# A helical minibinder against a bacterial CheW-like domain

The starting design is a 68-residue minibinder with three helices, set against a CheW-like domain-containing protein from bacteria. It covers a largely hydrophobic patch of the target's strands and loops, mostly with its first two helices.

Target sequence, possibly one domain of the protein: MKSNTIEKIALQIVTFTVGNEQCGINIMKVQEIIRVIGAVKVPKAPAYVGGVINLRGKIVPVIDLRKRMGKSVAEYTDSSRIIVVDTGNRLAGLVVDAVIDVINLNVNDIEACPAIDENSRSKYIRGIGRKEERLITVLNLDDLLIVSQGIL

Starting binder: QYDDEYFDYLKEFFLEVFEDPEDFKEFFEELMKKYGAKGLFSPEFLKRLEDVFKEVLKELKERKAKQQ

The predicted pose of the binder on its target:
């Protein structure tokens, strides 16, 4: 008579804001966090494609998470950041409105979002985590960075 | 050192976000103006990046020809 609950895995999550939503990603995927810098724009690309930047001699695509997640477009502020992520040699920058902190979430405290369709947010959302009074939208970077499967 | 997976992803990115080969040419010229003229790329990176440019441009031209 044993509980089948396996609760041993905690995720360290970098938290940040995108519009009025608090989001997070696994810190193990984060290479660095930098201030927003100017990008070489890609004409006629989807709006969420912010262009490319040079990061220490590499070209890094930039995704504007506000636009990728369908948020209102606002100008960048002094709090805006680019979170540079690496998911198996796929290097990208994610523009966010502010970086908040790093928290620990138990994997069992992340409630999965069911997939609705290919265009829904649930495609790139791992789930909703709770920490005290905070609701954290935990993102799945692998699905977020799949450009060819974005909006066709 | 730069690995093949990085350049493969970069090609995938360019092929997804560009449709018109002329737009890609103009983008690449601006990229080289902004970063190449400042010496921000190593010679080895430049060689690989030029290969990416040629491959992407070829593919975009082929796609455009098929679309009629």
């Amino acid at each position: 008579m044993k509980s089948n609950t396996i609760e041993k895995i905690a995720l360290q999550i970098v938290t940040f804001t995108v519009g009025n939503e608090q989001c997070g990603i696994n810190i193990m995927k984060v290479q660095e966090i930098i201030r927003v810098i100017g990008a070489v724009k890609v004409p006629k690309a989807p709006a969420y494609v912010g262009g490319v930047i040079n990061l220490r001699g590499k070209i890094v695509p930039v995704i504007d998470l506000r636009k990728r997640m369908g948020k209102s477009v606002a100008e960048y502020t002094d709090s805006s950041r680019i979170i540079v992520v690496d998911t198996g040699n796929r290097l990208a920058g994610l523009v966010v409105d502010a970086v908040i902190d790093v928290i620990n979430l138990n994997v069992n405290d992340i409630e999965a979002c069911p997939a609705i369709d290919e265009n829904s947010r649930s495609k790139y959302i791992r789930g909703i985590g709770r920490k005290e009074e905070r609701l954290i939208t935990v993102l799945n970077l692998d699905d977020l960075l799949i450009v060819s499967q974005g909006i066709l | 050192q730069y690995d093949d997976e990085y350049f493969d992803y970069l090609k995938e990115f360019f092929l997804e976000v560009f449709e018109d080969p002329e737009d890609f040419k103009e983008f690449f010229e601006e990229l080289m103006k902004k970063y190449g003229a400042k010496g921000l790329f190593s010679p080895e990176f430049l060689k690989r990046l030029e290969d990416v440019f040629k491959e992407v441009l070829k593919e975009l031209k082929e796609r455009k020809a098929k679309q009629q």

Binder Leu10, Phe13, Val17, Phe18, Phe27 and Leu31 lie over a surface that includes target Val40, Val42, Val52 and Ile59, while binder Asp23 forms a salt bridge with target Lys44. All structures and binding effects here are computed, not measured. Each design adds one mutation to the template, meaning the best design so far, and is compared with it.

## Leu31 to Tyr

Leu31, in the binder's second helix, rests against target Val40 and Ile59. With Tyr here, the design scores far below the template, and Leu stays. The ring keeps both contacts, adds target Val52 and hydrogen bonds to Asn54. However, binder Lys34 and Tyr35 lose target Val40, and Tyr35 loses its bond to the Asn54 backbone, suggesting that the larger side chain displaces its neighbors.

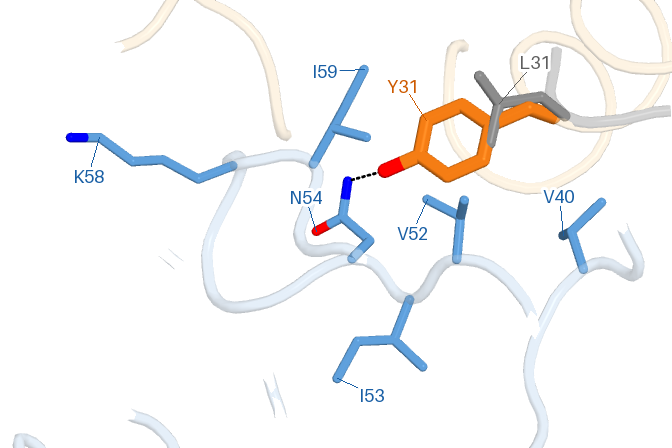
Leu31 (gray) to Tyr (orange), with target Val40, Val52, Asn54 and Ile59 among the residues in blue. Dashes in these pictures mark polar contacts in a single prediction; the description keeps to bonds found in a majority of the models.

## Glu5 to Thr

Glu5, in the first helix, hydrogen bonds to target Asn89. The mutation to Thr ranks about level with the template and is not kept. Thr touches Asn89 without the bond, and binder Tyr6 gains contact with target Leu91. The original bond seems to contribute little.

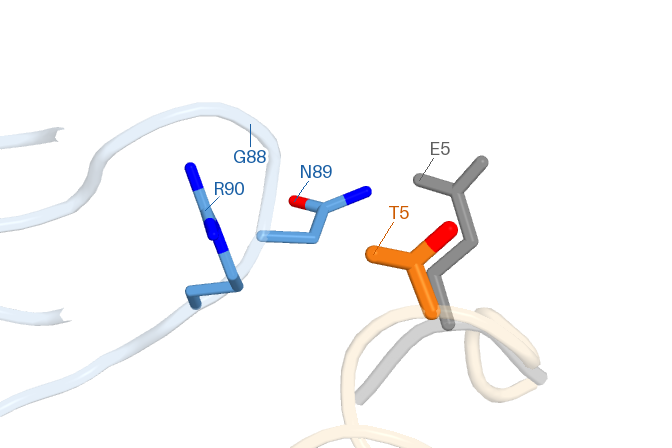
Glu5 to Thr, beside target Gly88, Asn89 and Arg90.

## Phe18 to Trp

Phe18 sits in the loop after the first helix, against target Val42 and Pro43. The Trp design is expected to be a much weaker binder and is dropped. Trp retains only Val42. Binder Val17 trades target Val42 and Val49 for Ala45, and binder Asp23 loses Pro43. The bulkier ring probably unsettles this region, outweighing new contacts from binder Tyr9 to target Pro61 and Leu91.

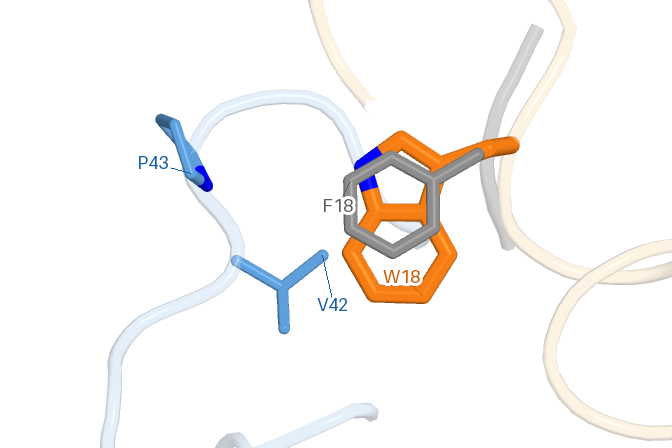
Phe18 to Trp, with target Val42 and Pro43.

## Phe45 to His

In the third helix, Phe45 lies against target Lys58 and Ile59. Replacing it with His leaves the ranking essentially unchanged, so the template keeps Phe. His stays on Lys58 and hydrogen bonds to the backbone of target Gly57, while binder Leu49 picks up Ile59. These gains may offset the hydrophobic contact that the smaller ring gives up.

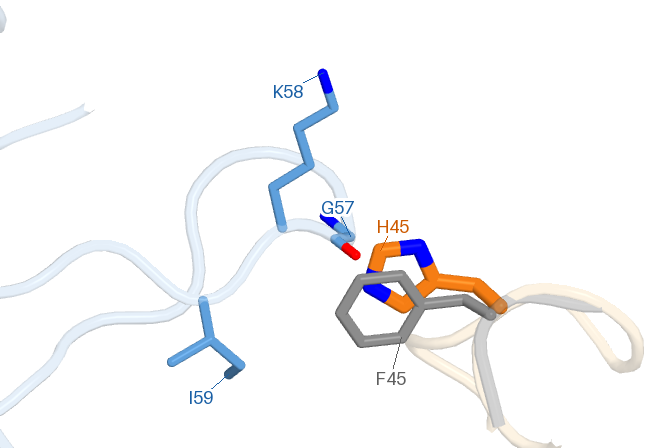
Phe45 to His, near target Gly57, Lys58 and Ile59.

## Tyr35 to Trp

Tyr35, in the second helix, contacts target Val40, Ile53 and Asn54 and hydrogen bonds to the Asn54 backbone. The Trp design is superior by the score and becomes the template. Trp loses the bond but keeps all three neighbors and adds target Val52. Binder Leu49 takes over from Leu31 on target Ile59, while binder Lys34 and Leu40 lose contacts. Broader coverage of the hydrophobic strand is likely worth more than the bond.

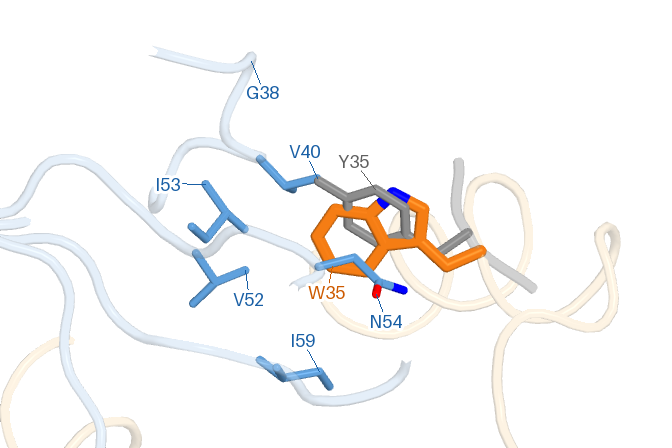
Tyr35 to Trp, among target Val40, Val52, Ile53, Asn54 and Ile59.

## Glu5 to Gln

In the new template, binder Glu5 only grazes target Gly88 and Asn89. With Gln, the design scores about the same, and Glu remains. The amide sits against Asn89 and hydrogen bonds to it, again suggesting that a bond to this loop matters little.

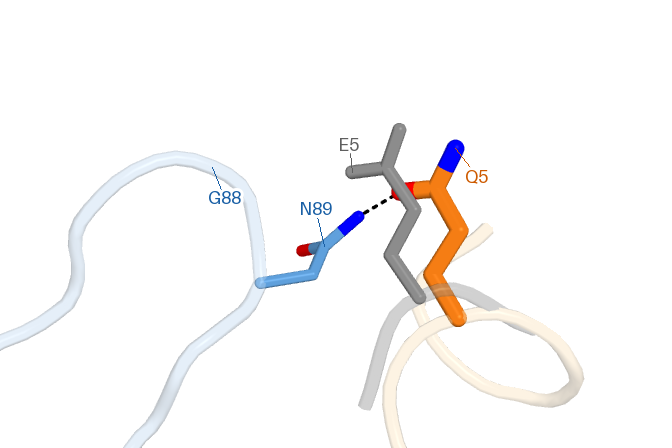
Glu5 to Gln, next to target Gly88 and Asn89.

## Phe18 to Tyr

This mutation adds a hydroxyl to the binder ring that covers target Val42 and Pro43. The design ranks worse than the template and is set aside. Tyr keeps both contacts, reaches target Lys44 and bonds to the Pro43 backbone. Yet binder Val17 again leaves target Val42 and Val49 for Ala45, and binder Phe27 trades target Val40 for Pro43. As with Trp, enlarging Phe18 appears to disturb the surrounding fit.

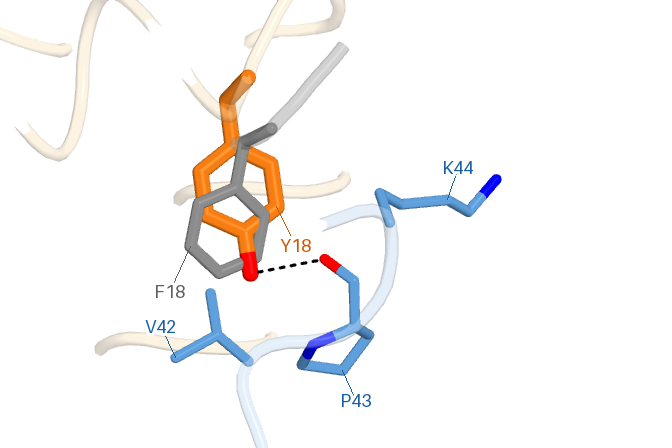
Phe18 to Tyr, with target Val42, Pro43 and Lys44.

## Leu10 to Lys

Leu10, in the first helix, meets target Ile59. Lys makes the design far inferior by the score, so Leu is retained. Lys hydrogen bonds to the Ile59 backbone, but binder Phe13 and Val17 both lose target Val49. Placing a charge in this nonpolar patch probably costs more than is recovered by that bond or by a new salt bridge from binder Asp20 to target Lys44.

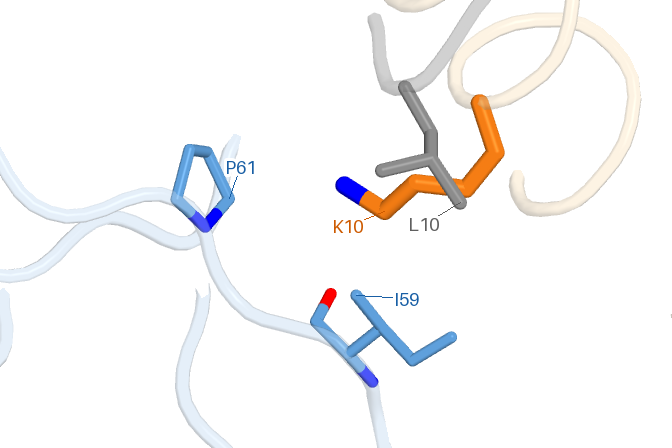
Leu10 to Lys, beside target Ile59 and Pro61.

## Phe45 to Tyr

Binder Phe45 still rests on target Lys58 and Ile59. With Tyr in its place, the design is expected to be a stronger binder, and the mutation joins Trp35 in the template. The ring stays on Lys58, and Tyr hydrogen bonds to the Ile59 backbone. Binder Leu31 also gains target Val52. The likely benefit is that the hydroxyl satisfies an exposed backbone group on the strand while the ring remains seated.

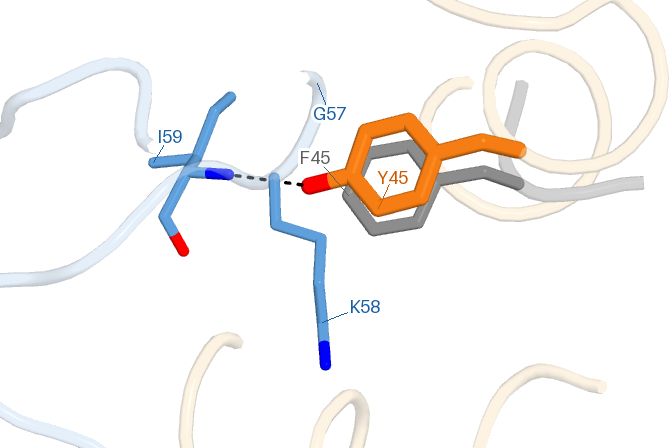
Phe45 to Tyr, alongside target Gly57, Lys58 and Ile59.

## Lys61 to Glu

Lys61, in the binder's third helix, has no lasting contact with the target. Reversing its charge with Glu makes no real difference to the ranking, and Lys stays. Glu is also off the interface, which probably explains the result, although binder Tyr2 gains contact with target Lys58.

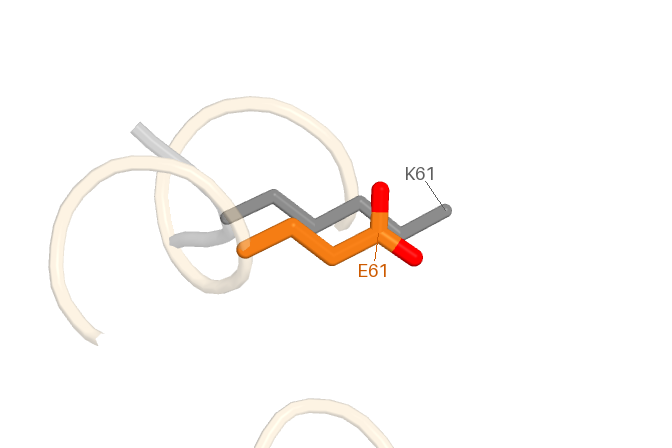
Lys61 to Glu, with no target residue close enough to draw.

## Trp35 to Gln

Binder Trp35 now spans target Val40, Val52, Ile53, Asn54 and Ile59. The Gln design scores below the template and is discarded. Gln touches only Asn54, to which it hydrogen bonds, and several nearby hydrophobic contacts rearrange. Together with the Tyr comparison, this suggests that aromatic surface matters more here than a polar link to Asn54.

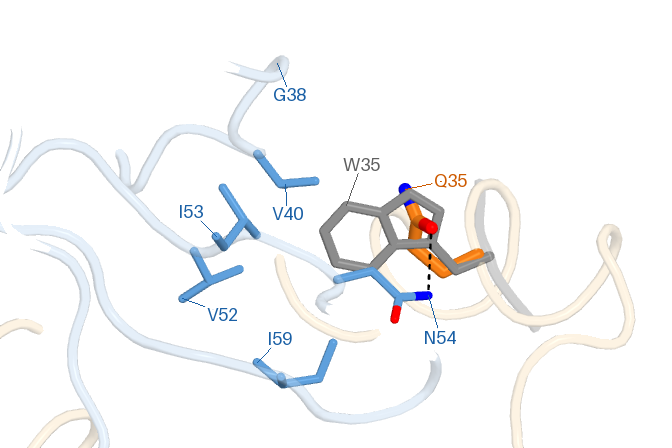
Trp35 to Gln, with target Val40, Val52, Ile53, Asn54 and Ile59.

## Tyr45 to Ile

Binder Tyr45 lies along target Lys58 and bonds to the Ile59 backbone. Ile ranks worse, so Tyr is kept. The shorter, branched side chain loses both interactions and only brushes target Gly57. Phe, His and Tyr all reach Lys58, so a flat ring seems to suit this position.

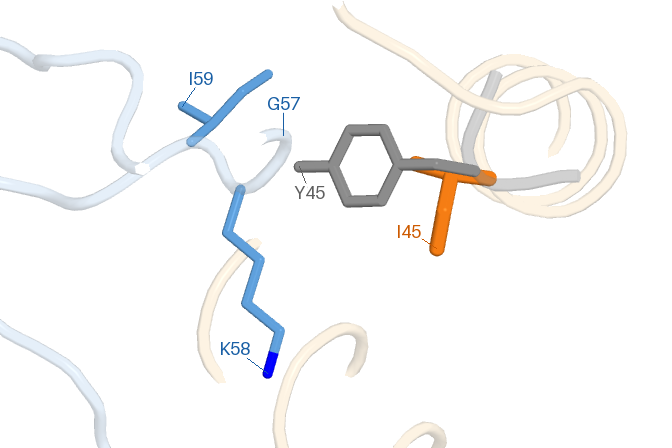
Tyr45 to Ile, near target Gly57, Lys58 and Ile59.

## Tyr9 to Gly

Tyr9, in the first helix, leans on target Arg90 and hydrogen bonds to the backbone of target Leu145. The Gly design scores above the template and replaces it, carrying Trp35 and Tyr45 along. Gly itself hardly reaches target Asn89 and Arg90. However, binder Phe13 gains target Val147, and binder Glu16 forms a salt bridge with Arg90 and a hydrogen bond to the Val147 backbone. Removing the ring may let the helix settle closer to these loops, outweighing the usual cost of Gly in a helix.

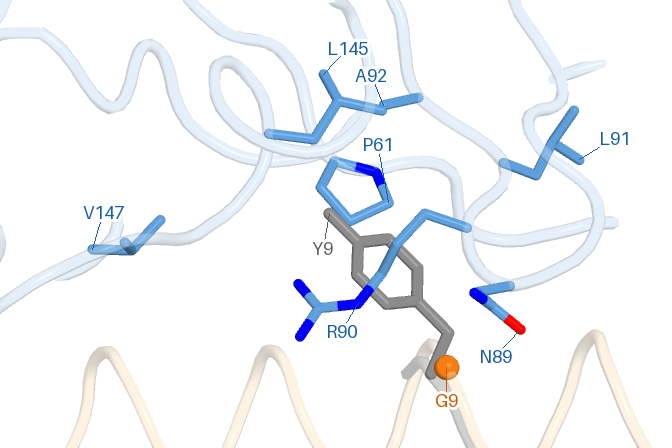
Tyr9 to Gly, with target Asn89, Arg90, Leu145 and Val147 among the residues drawn.

## Lys66 to Ala

Lys66, near the end of the third helix, makes no consistent target contact. The Ala design is on a par with the template and is not adopted. No contacts change, as is plausible for a position away from the interface.

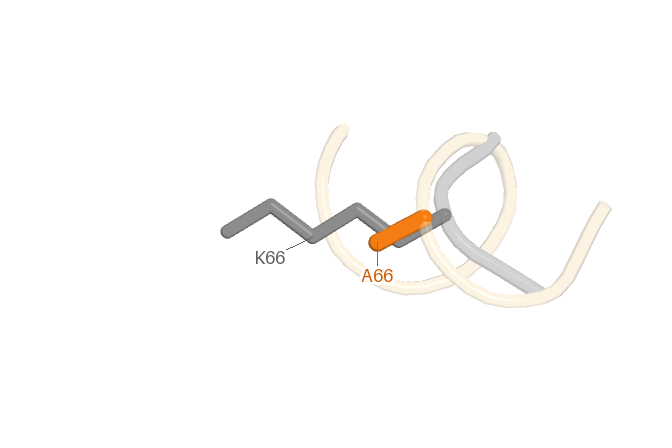
Lys66 to Ala, with no target residue within drawing range.

## Glu12 to Asp

Glu12, in the first helix, forms a salt bridge with target Arg90. Shortening it to Asp leaves the score about where it is, and Glu stays. Asp scarcely reaches Arg90. The bridge appears dispensable, perhaps because binder Glu16 pairs with the same arginine.

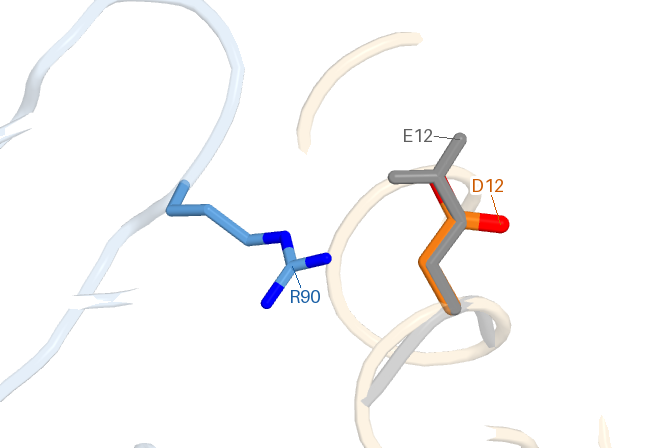
Glu12 to Asp, beside target Arg90.

## Tyr2 to Phe

Tyr2, in the binder's N-terminal loop, touches target Lys58. Phe ranks about equally, and the template is unchanged. Phe has no persistent target contact, so the interaction with Lys58 from this position is probably marginal.

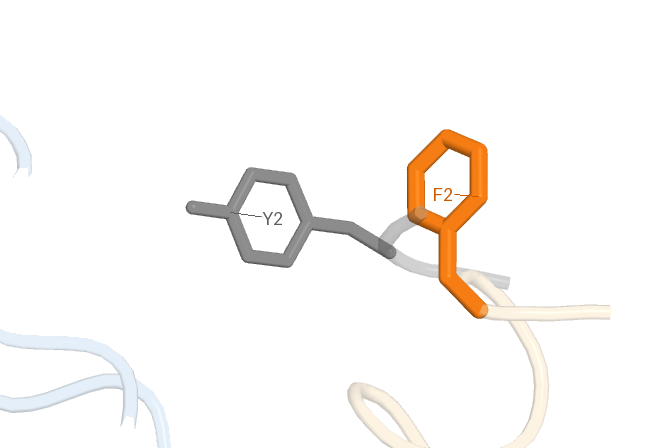
Tyr2 to Phe, with the old binder overlaid on the new pose and no target residue near enough to show.

## Leu31 to Ile

Binder Leu31 now contacts target Val40 and Val52. The Ile design is expected to bind about as well as the template and is not carried forward. Ile keeps only Val40, and binder Phe13, Glu16 and Phe27 lose contacts with target Val52, Gln149 and Lys41, respectively. The contacts do not explain why this costs so little, but a side chain of Leu's size may fit where Tyr crowds its neighbors.

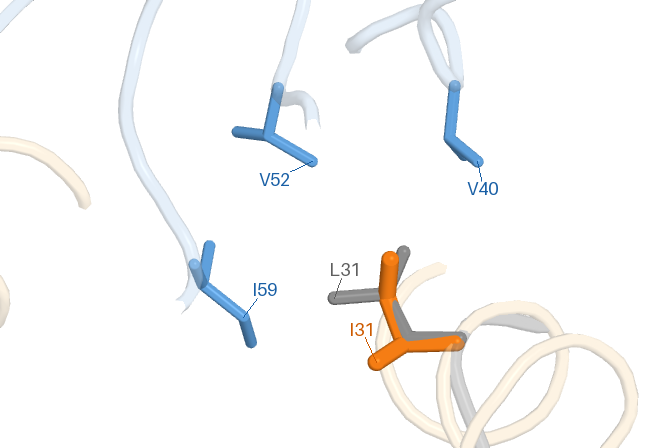
Leu31 to Ile, with target Val40, Val52 and Ile59.

## Gln1 to Ser

Gln1, at the binder's N-terminus, has no regular partner on the target. With Ser, the design scores much like the template, which keeps Gln. Ser finds no partner either, suggesting that this position has little influence.

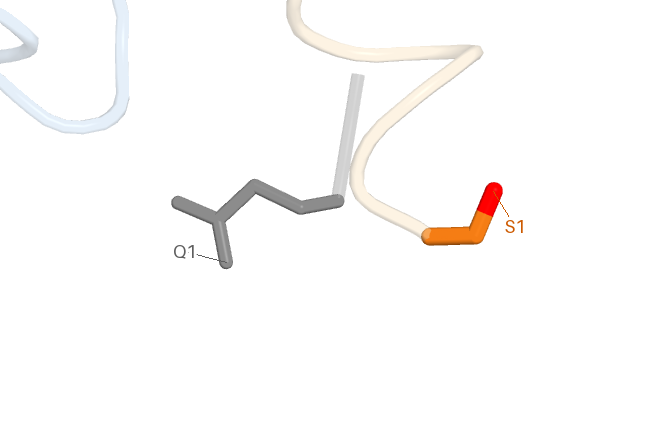
Gln1 to Ser, with the old binder superimposed on the new pose and no target residue close enough to draw.

## Tyr9 to Gly, Tyr35 to Trp and Phe45 to Tyr together

The best design overall carries these three mutations. It ranks far better than the starting design, and its interface is predicted with confidence.

Final binder: QYDDEYFDGLKEFFLEVFEDPEDFKEFFEELMKKWGAKGLFSPEYLKRLEDVFKEVLKELKERKAKQQ

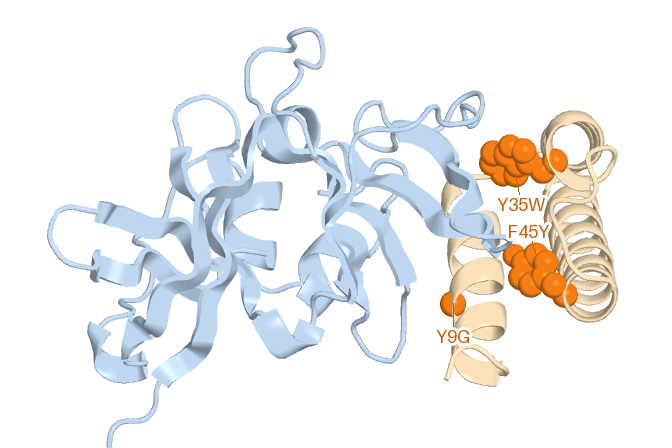
The final complex, with the target pale blue, the binder pale orange and the mutated positions Gly9, Trp35 and Tyr45 as orange spheres.

## What this target wants from a binder

The predictions favor a closely fitted nonpolar face over target Val40, Val42, Val49, Val52, Ile59 and Pro61. Binder Leu10, Phe13, Val17, Phe18, Phe27, Leu31 and Trp35 supply most of it, although Phe13, Val17 and Phe27 are untested by mutation. Among the residues tried, the preferences are hydrophobic Leu at 10, Phe at 18, Leu or Ile at 31, and the broad Trp ring at 35.

Around that face, they favor Tyr at binder position 45, which lies on target Lys58 and bonds to the Ile59 backbone. They also favor Gly over Tyr at 9, apparently because it lets binder Phe13 and Glu16 engage the target loops carrying Val147 and Arg90. Binder positions 1, 2, 5, 12, 61 and 66 are indifferent to the mutations tried.

The predictions argue against Lys at 10, larger rings at 18, Tyr at 31, and loss of the aromatic ring at 35 or 45. A new hydrogen bond alone is a poor guide, since several lower-ranking designs gain one while losing hydrophobic contacts nearby.